# Reading a minibinder's interface with a cyanobacterial Hfq-related protein

The target is an Hfq-related domain-containing protein from Cyanobacteriota, possibly just one domain of it: MQSFFERRGPRLDTTLPSVRHVQELIRIRTPVNVVLLSGKEFDGIIRWQDSHYLAMSTEPGTPLLLISLAAVASLRALS

The starting design is an 88-residue minibinder: MLRVIRRVLRVLRRRPRLRRLYRRVRRFYRRIRAAGIENEEELDEDELNELIEIFNAFKTAVIEEGNDEEAIDVLTDFSILVYEAQAQ

The predicted pose of the binder on its target:
């Protein structure tokens, strides 16, 4: 009940260690490898996150790749 | 905070199709400046909600345009600001 007035709109859960870790990767622009449940892999730089998606820059001059968090099998810093 | 919002305004000003969003962000900017707010931890709940809504609208606009590197850089910095504001 009390949380109705504490939240407006969608929000990232900043208390989760995984969210904090990804946020640090965004701040420092660390290259990452993402493996999807399908087995597909992407290397790039995560440019933002929200509660449902990672947005990754995989190639210069191309649109950001939106990766559903539900589809991610693993995420690993490459440096 | 105010520097990031000014960068958002600069990106939006060049895009006539985003005039409504530009005016929305400009109203928010003027309001928080008039209130003397300089840091994201000073925002009240209504102001934080407006910041998040502006961010989501800006994110959508940048995604639809695809590969404007300046806009993507500003979006990254805006996402960091929004994260910091929520982490209070």
């Amino acid at each position: 009940m009390q949380s109705f007035f504490e939240r407006r709109g969608p929000r990232l859960d900043t208390t989760l260690p995984s969210v904090r870790h990804v946020q640090e990767l965004i701040r420092i622009r660390t290259p990452v490898n993402v493996v999807l449940l399908s087995g597909k892999e992407f290397d790039g730089i995560i440019r933002w996150q929200d509660s449902h998606y990672l947005a990754m820059s995989t190639e210069p001059g191309t649109p950001l790749l939106l990766i559903s968090l539900a589809a991610v099998a693993s995420l690993r810093a490459l440096s | 905070m105010l520097r990031v919002i000014r960068r958002v305004l600069r990106v939006l000003r060049r895009r006539p199709r985003l005039r409504r969003l530009y005016r929305r962000v400009r109203r928010f900017y003027r309001r928080i400046r008039a209130a003397g707010i300089e840091n994201e931890e000073e925002l009240d709940e209504d102001e934080l909600n407006e910041l998040i809504e502006i961010f989501n609208a800006f994110k959508t606009a940048v995604i639809e345009e695809g590969n404007d590197e300046e806009a993507i850089d500003v979006l990254t910095d805006f996402s960091i600001l929004v994260y910091e504001a929520q982490a209070q």

The binder meets the target mainly through its third and fourth helices. Helix 3 surrounds the target's loop residue Arg11 with Glu45, Leu48, Asn49 and Ile52, and farther along reaches target Trp48 and Asp50. Helix 4 runs from the target's strand residues Arg47 and Trp48, past Arg29 and a helix bearing Gln23, Ile26 and Arg27, to Leu12 and Thr14.

Nothing here is measured in a lab: every structure is modelled, and every effect is judged by computation. Each mutant is compared with the parent, meaning the best design up to that point.

## The end of helix 4 and the middle of helix 3

The first swap is Q86M, near the binder's C-terminus, where Gln86 rests against target Arg11. It is predicted to stabilize the complex, and this mutant becomes the parent. Met86 keeps the contact, while binder Ser79 gains a hydrogen bond to the backbone of target Arg47 and a contact with Trp48, and binder Thr76 reaches target Arg29. Arginine has a hydrocarbon stem beneath its charged tip, and a flexible, nonpolar methionine probably suits that stem better than an amide does.

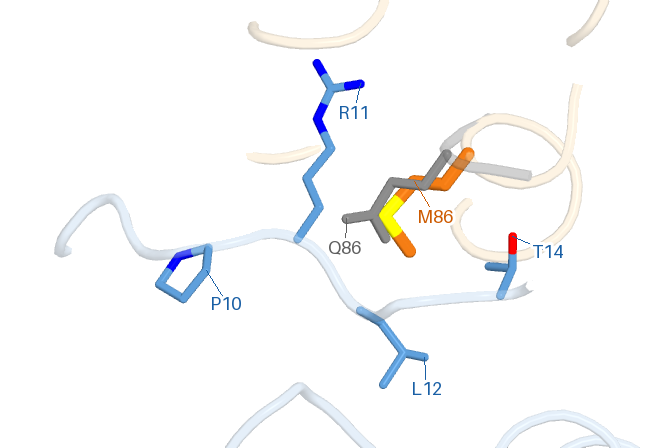
Q86M beside target Arg11, Leu12 and Thr14, with the old side chain in gray, the new one in orange and target residues in blue. The close-ups each come from a single predicted structure, whose polar contacts are dashed; a bond that most other predictions lack is treated as absent in the text.

F55M changes a helix 3 phenylalanine that makes no steady contact with the target. The result is a large predicted loss, and the parent stays. The mutant cannot be placed reliably on the target, and the contacts do not say why. Perhaps the ring supports the binder's own packing in a way that a flexible chain cannot.

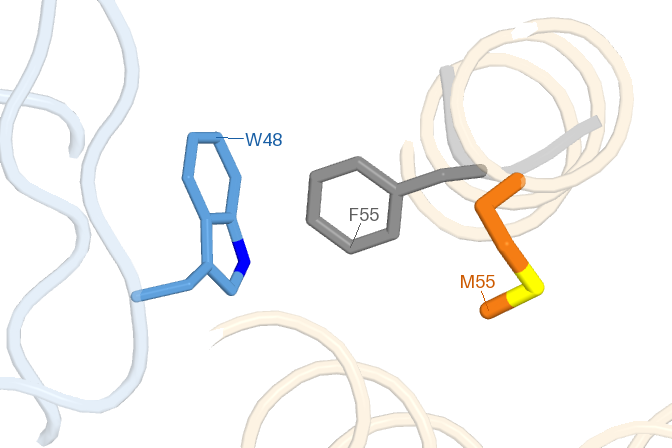
F55M with target Trp48.

## Helix 4 along the target's helix and strand

The next mutant pairs E53I with Y83G. Glu53, on helix 3, only grazes target Arg8, whereas Tyr83, on helix 4, lies across target Leu12, Thr14 and Gln23. Predicted binding is much weaker, with no dependable binding mode. Glycine removes a broad contact surface and tends to loosen helices, so it is the natural suspect, but this pair cannot separate the two swaps.

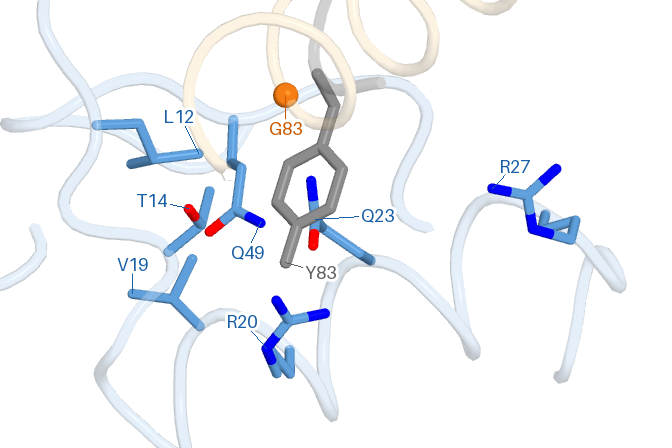
Y83G among target Leu12, Thr14, Val19 and Gln23.

T76I alters a helix 4 threonine that touches target Arg29 and Arg47 and hydrogen-bonds to both the side chain and backbone of Arg47. The swap is predicted to destabilize the complex severely, leaving its arrangement uncertain. Isoleucine is branched like threonine but is larger and has no hydroxyl. It would likely crowd the site and leave the target's polar groups without a partner.

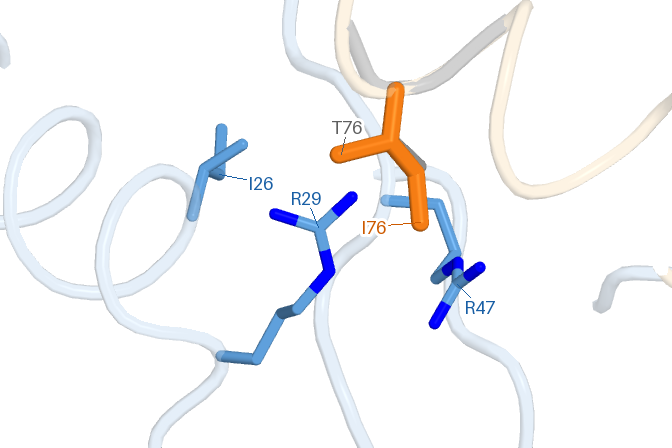
T76I laid onto the parent's pose, with target Ile26, Arg29 and Arg47.

Y83N replaces the ring that covers target Leu12, Thr14 and Gln23, this time as a lone swap. A large predicted loss follows, and the model finds no convincing fit. Asparagine can form hydrogen bonds, but it is probably too short and polar to cover this partly nonpolar patch. Changing position 83 alone is thus enough to upset the modelled interface.

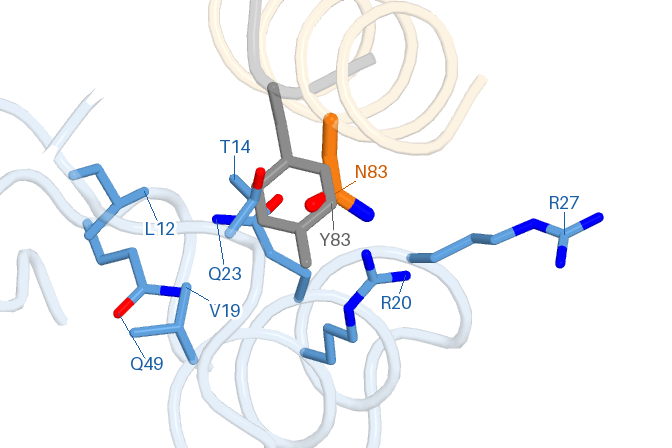
Y83N with target Leu12, Thr14, Val19 and Gln23.

## The loop before helix 3, and the Leu12 patch

E41D shortens an acidic residue in a binder loop that has no lasting contact with the target. Predicted binding is essentially unchanged, so the parent is kept. Asp41 also stays clear of the target, as one might expect of a conservative swap outside the site. A salt bridge between binder Asp73 and target Arg29 disappears at no evident cost.

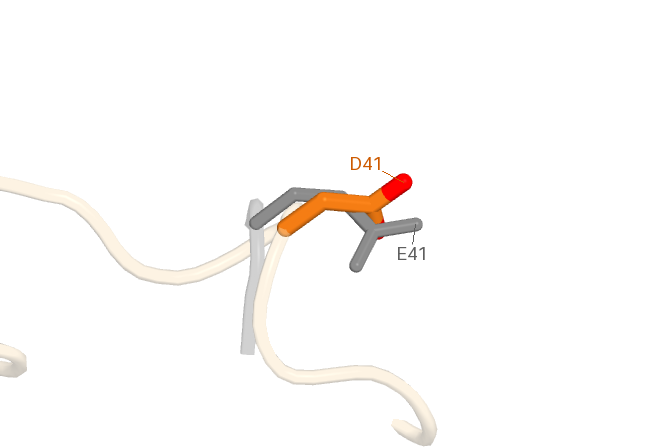
E41D, with no target residue close enough to draw.

Y83F and A87L come together on helix 4. Tyr83 covers target Leu12, Thr14 and Gln23, and Ala87 sits against Thr14. The pair is predicted to destabilize the complex, though less than the earlier swaps at 83. Phe83 keeps the old contacts and adds target Val19, and Leu87 still touches Thr14. Binder Met86 also reaches Thr14, and binder Glu53 forms a salt bridge with target Arg8.

A ring at 83 therefore seems to preserve the binding mode, but extra contacts do not guarantee a better design. The cost could come from the missing hydroxyl, the bulkier leucine, or both.

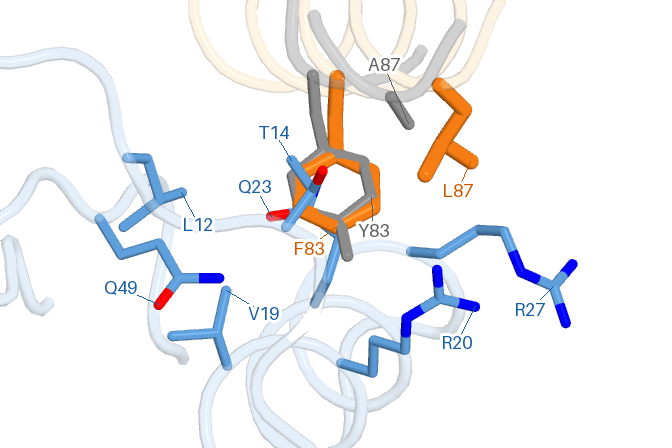
Y83F and A87L with target Leu12, Thr14, Val19 and Gln23.

N56D puts a negative charge on helix 3, where Asn56 has no steady partner on the target. The prediction is a draw, and the swap is not kept. Asp56 finds no partner either. Binder Glu69 and Ser79 lose their hydrogen bonds to the backbone of target Gly61 and Arg47, and binder Thr76 leaves target Arg29, which suggests these contacts can come and go cheaply.

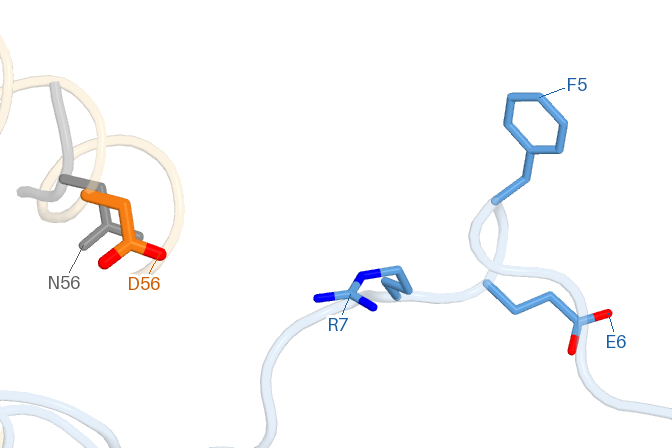
N56D near target Phe5, Glu6 and Arg7.

Y83Q offers target Leu12, Thr14 and Gln23 a longer amide in place of the tyrosine that lies on them. Predicted binding is far weaker, and no trustworthy complex emerges. Since asparagine and glutamine fare alike, and only the phenylalanine mutant keeps a defined fit, the patch appears to need a broad ring more than reach or hydrogen bonding.

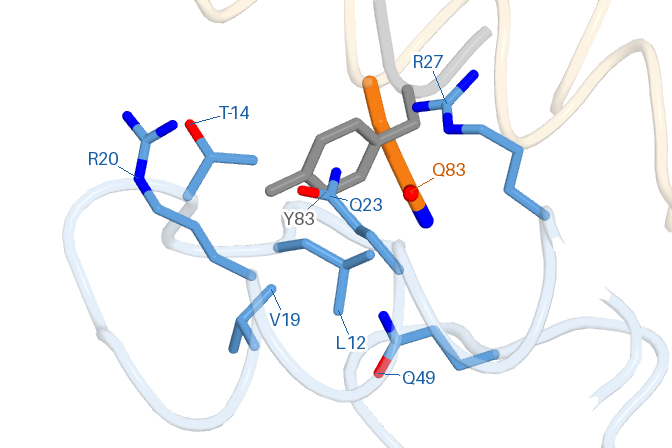
Y83Q with target Leu12, Thr14, Val19 and Gln23.

## Around target Trp48

K59E is combined with G66M. Lys59, on helix 3, lies against target Trp48 and forms a salt bridge with Asp50, while Gly66, in the following loop, just brushes target Pro63. Together they bring a large predicted loss, with the binder's position unresolved. Glutamate would face Asp50 with a like charge, a plausible cause. However, replacing a flexible loop glycine could also strain the backbone, so neither swap can take the blame alone.

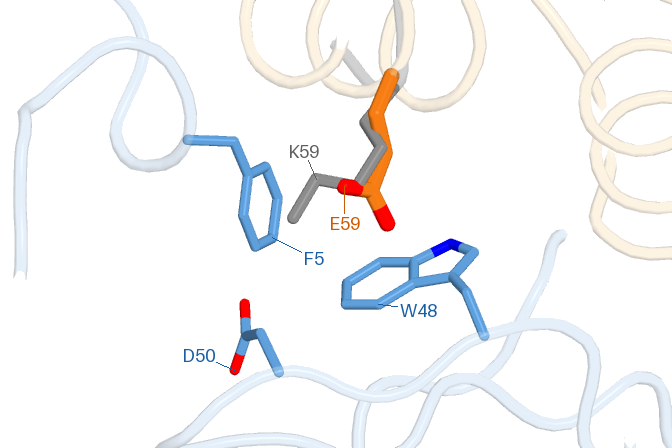
K59E laid onto the parent's pose, with target Phe5, Trp48 and Asp50.

Next come N39G, in a binder loop, and F55W, on helix 3. Neither old residue touches the target consistently. This mutant is a predicted gain, and both swaps pass into the new parent. Gly39 stays away from the target, but Trp55 now meets target Trp48. The gain comes even though binder Glu69 loses its bond to target Gly61, and binder Thr76 and Asp77 let go of target Arg29.

A larger ring that spans the gap is an attractive explanation, and it fits the poor showing of methionine at 55. A contribution from Gly39 cannot be excluded.

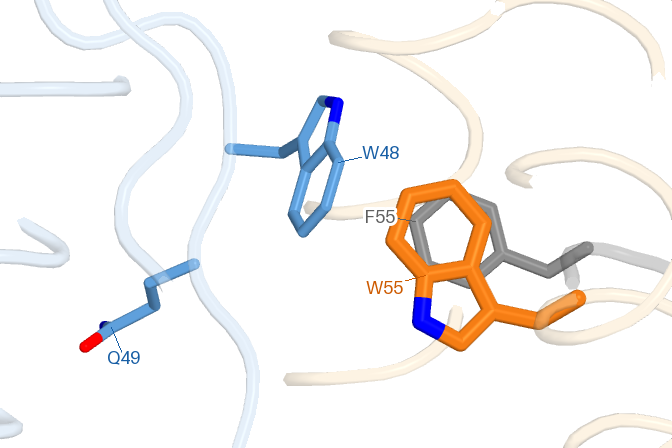
F55W with target Trp48 and Gln49.

I72V and L75Y change neighbouring turns of helix 4. Ile72 contacts target Arg47 and Leu64, and Leu75 contacts target Trp48. The pair is predicted to destabilize the complex greatly, and the docking becomes unreliable. Valine may leave a gap while tyrosine crowds Trp48, but their separate shares are unknown.

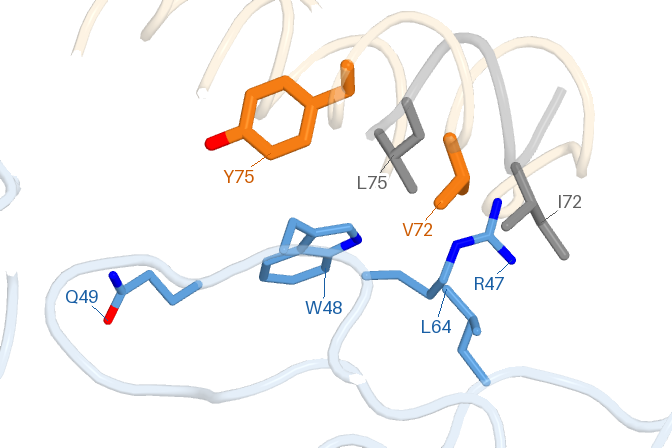
I72V and L75Y with target Arg47, Trp48, Gln49 and Leu64.

L75F changes only the leucine that meets target Trp48. Predicted binding is weaker, so the parent stands. Phe75 still touches Trp48, but binder Ser79 and Trp55 both lose contact with it, and Trp55 turns to target Asp50. A rigid ring probably fits this space less well than leucine, which would also agree with the tyrosine mutant.

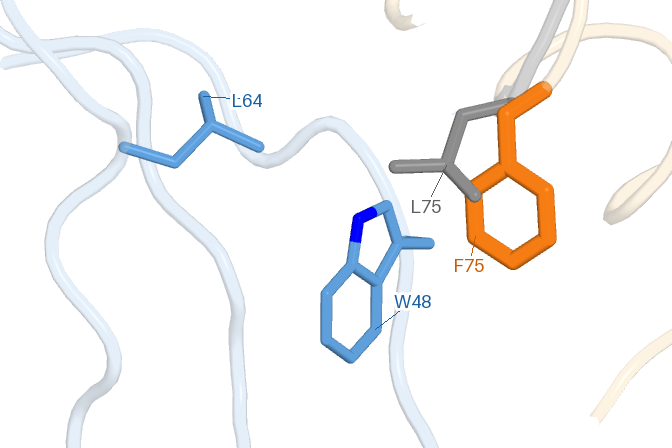
L75F with target Trp48 and Leu64.

## The edges of the interface

M86W enlarges the helix 4 methionine, which in the current parent touches target Arg11 and Thr14. The predicted loss is large. Trp86 retains Arg11 but trades Thr14 for Leu12. Taken with Q86M, this suggests that the position favors a slim, adaptable nonpolar chain, and that a bulky indole sits poorly against the target's loop.

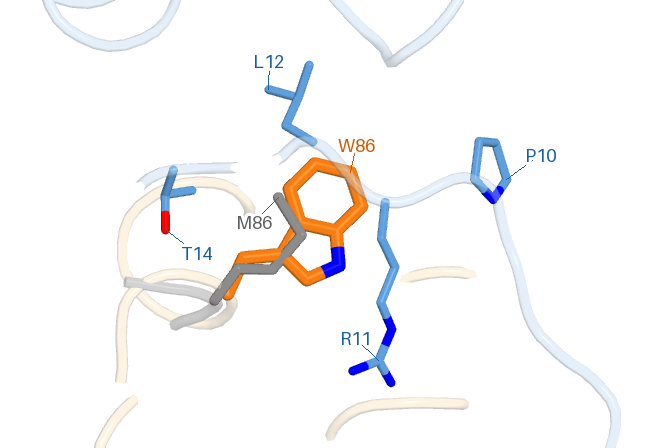
M86W with target Pro10, Arg11, Leu12 and Thr14.

D44S removes a charge just before helix 3, where Asp44 has no regular contact with the target. The swap is predicted to stabilize the complex and is carried forward. Ser44 makes no steady contact either. Elsewhere, binder Glu69 regains its hydrogen bond to target Gly61, binder Asp77 its salt bridge with target Arg29, and binder Trp55 moves from target Trp48 to Asp50. Serine often caps the start of a helix, but so does aspartate, and the effect has no clear explanation in the contacts.

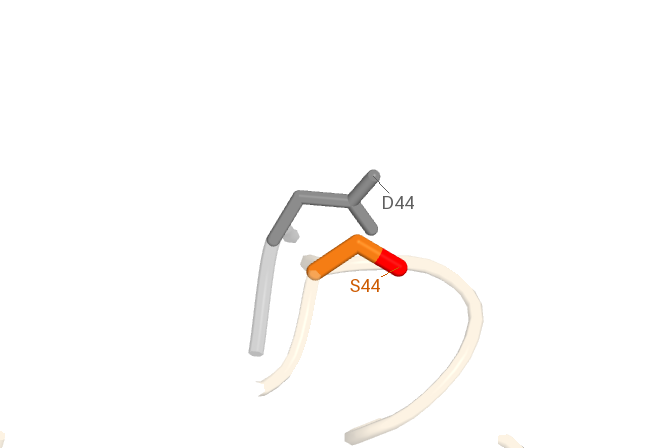
D44S, with no target residue near enough to be shown.

V62A trims a helix 3 valine that only skims target Leu64. Predicted binding is much weaker, and the swap is dropped. Ala62 has no steady target contact, and the interface shifts. Binder Glu69 exchanges target Gly61 for a salt bridge with Arg47, and binder Trp55 reaches target Gln49. Binder Tyr83 gains target Ile26, but both it and binder Ala87 leave target Thr14. Valine may help hold the binder's helices in register.

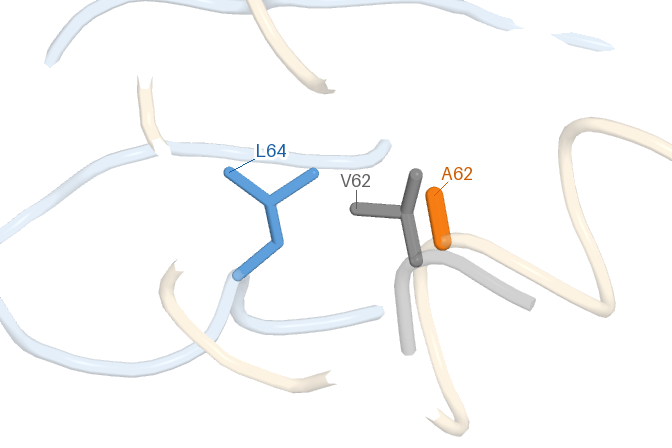
V62A with target Leu64.

## What the target asks of a binder

The best design carries Q86M, N39G, F55W and D44S. It has a confidently modelled interface and is predicted to bind much more strongly than the starting design.

Its sequence is: MLRVIRRVLRVLRRRPRLRRLYRRVRRFYRRIRAAGIEGEEELSEDELNELIEIWNAFKTAVIEEGNDEEAIDVLTDFSILVYEAMAQ

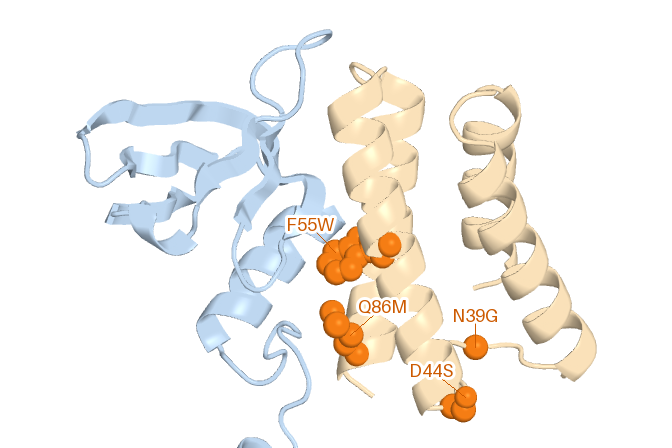
The final complex, with the target in pale blue, the binder in pale orange and side chains that differ from the start as orange spheres.

The predictions favor a binder anchored along helix 4. They favor an aromatic ring at 83, with tyrosine the best seen, over target Leu12, Thr14, Val19 and Gln23. They also favor a small hydroxyl-bearing threonine at 76 against target Arg47, leucine at 75 against Trp48, and flexible methionine at 86 beside Arg11. On helix 3, they favor an aromatic residue at 55 and valine at 62, with serine at 44 just before the helix.

Binder Lys59, facing target Asp50, and Ile72, against target Leu64, look worth keeping, although each is changed only as part of a pair. The binder residues Glu45, Asp73 and Asp77 complement the target's arginines, and binder Ile80 covers target Ile26 and Arg27, but none is tested by a swap.

The predictions argue against amides at 83, isoleucine at 76, rings at 75, tryptophan at 86, methionine at 55 and alanine at 62. They also caution against treating a residue as expendable simply because it hardly touches the target.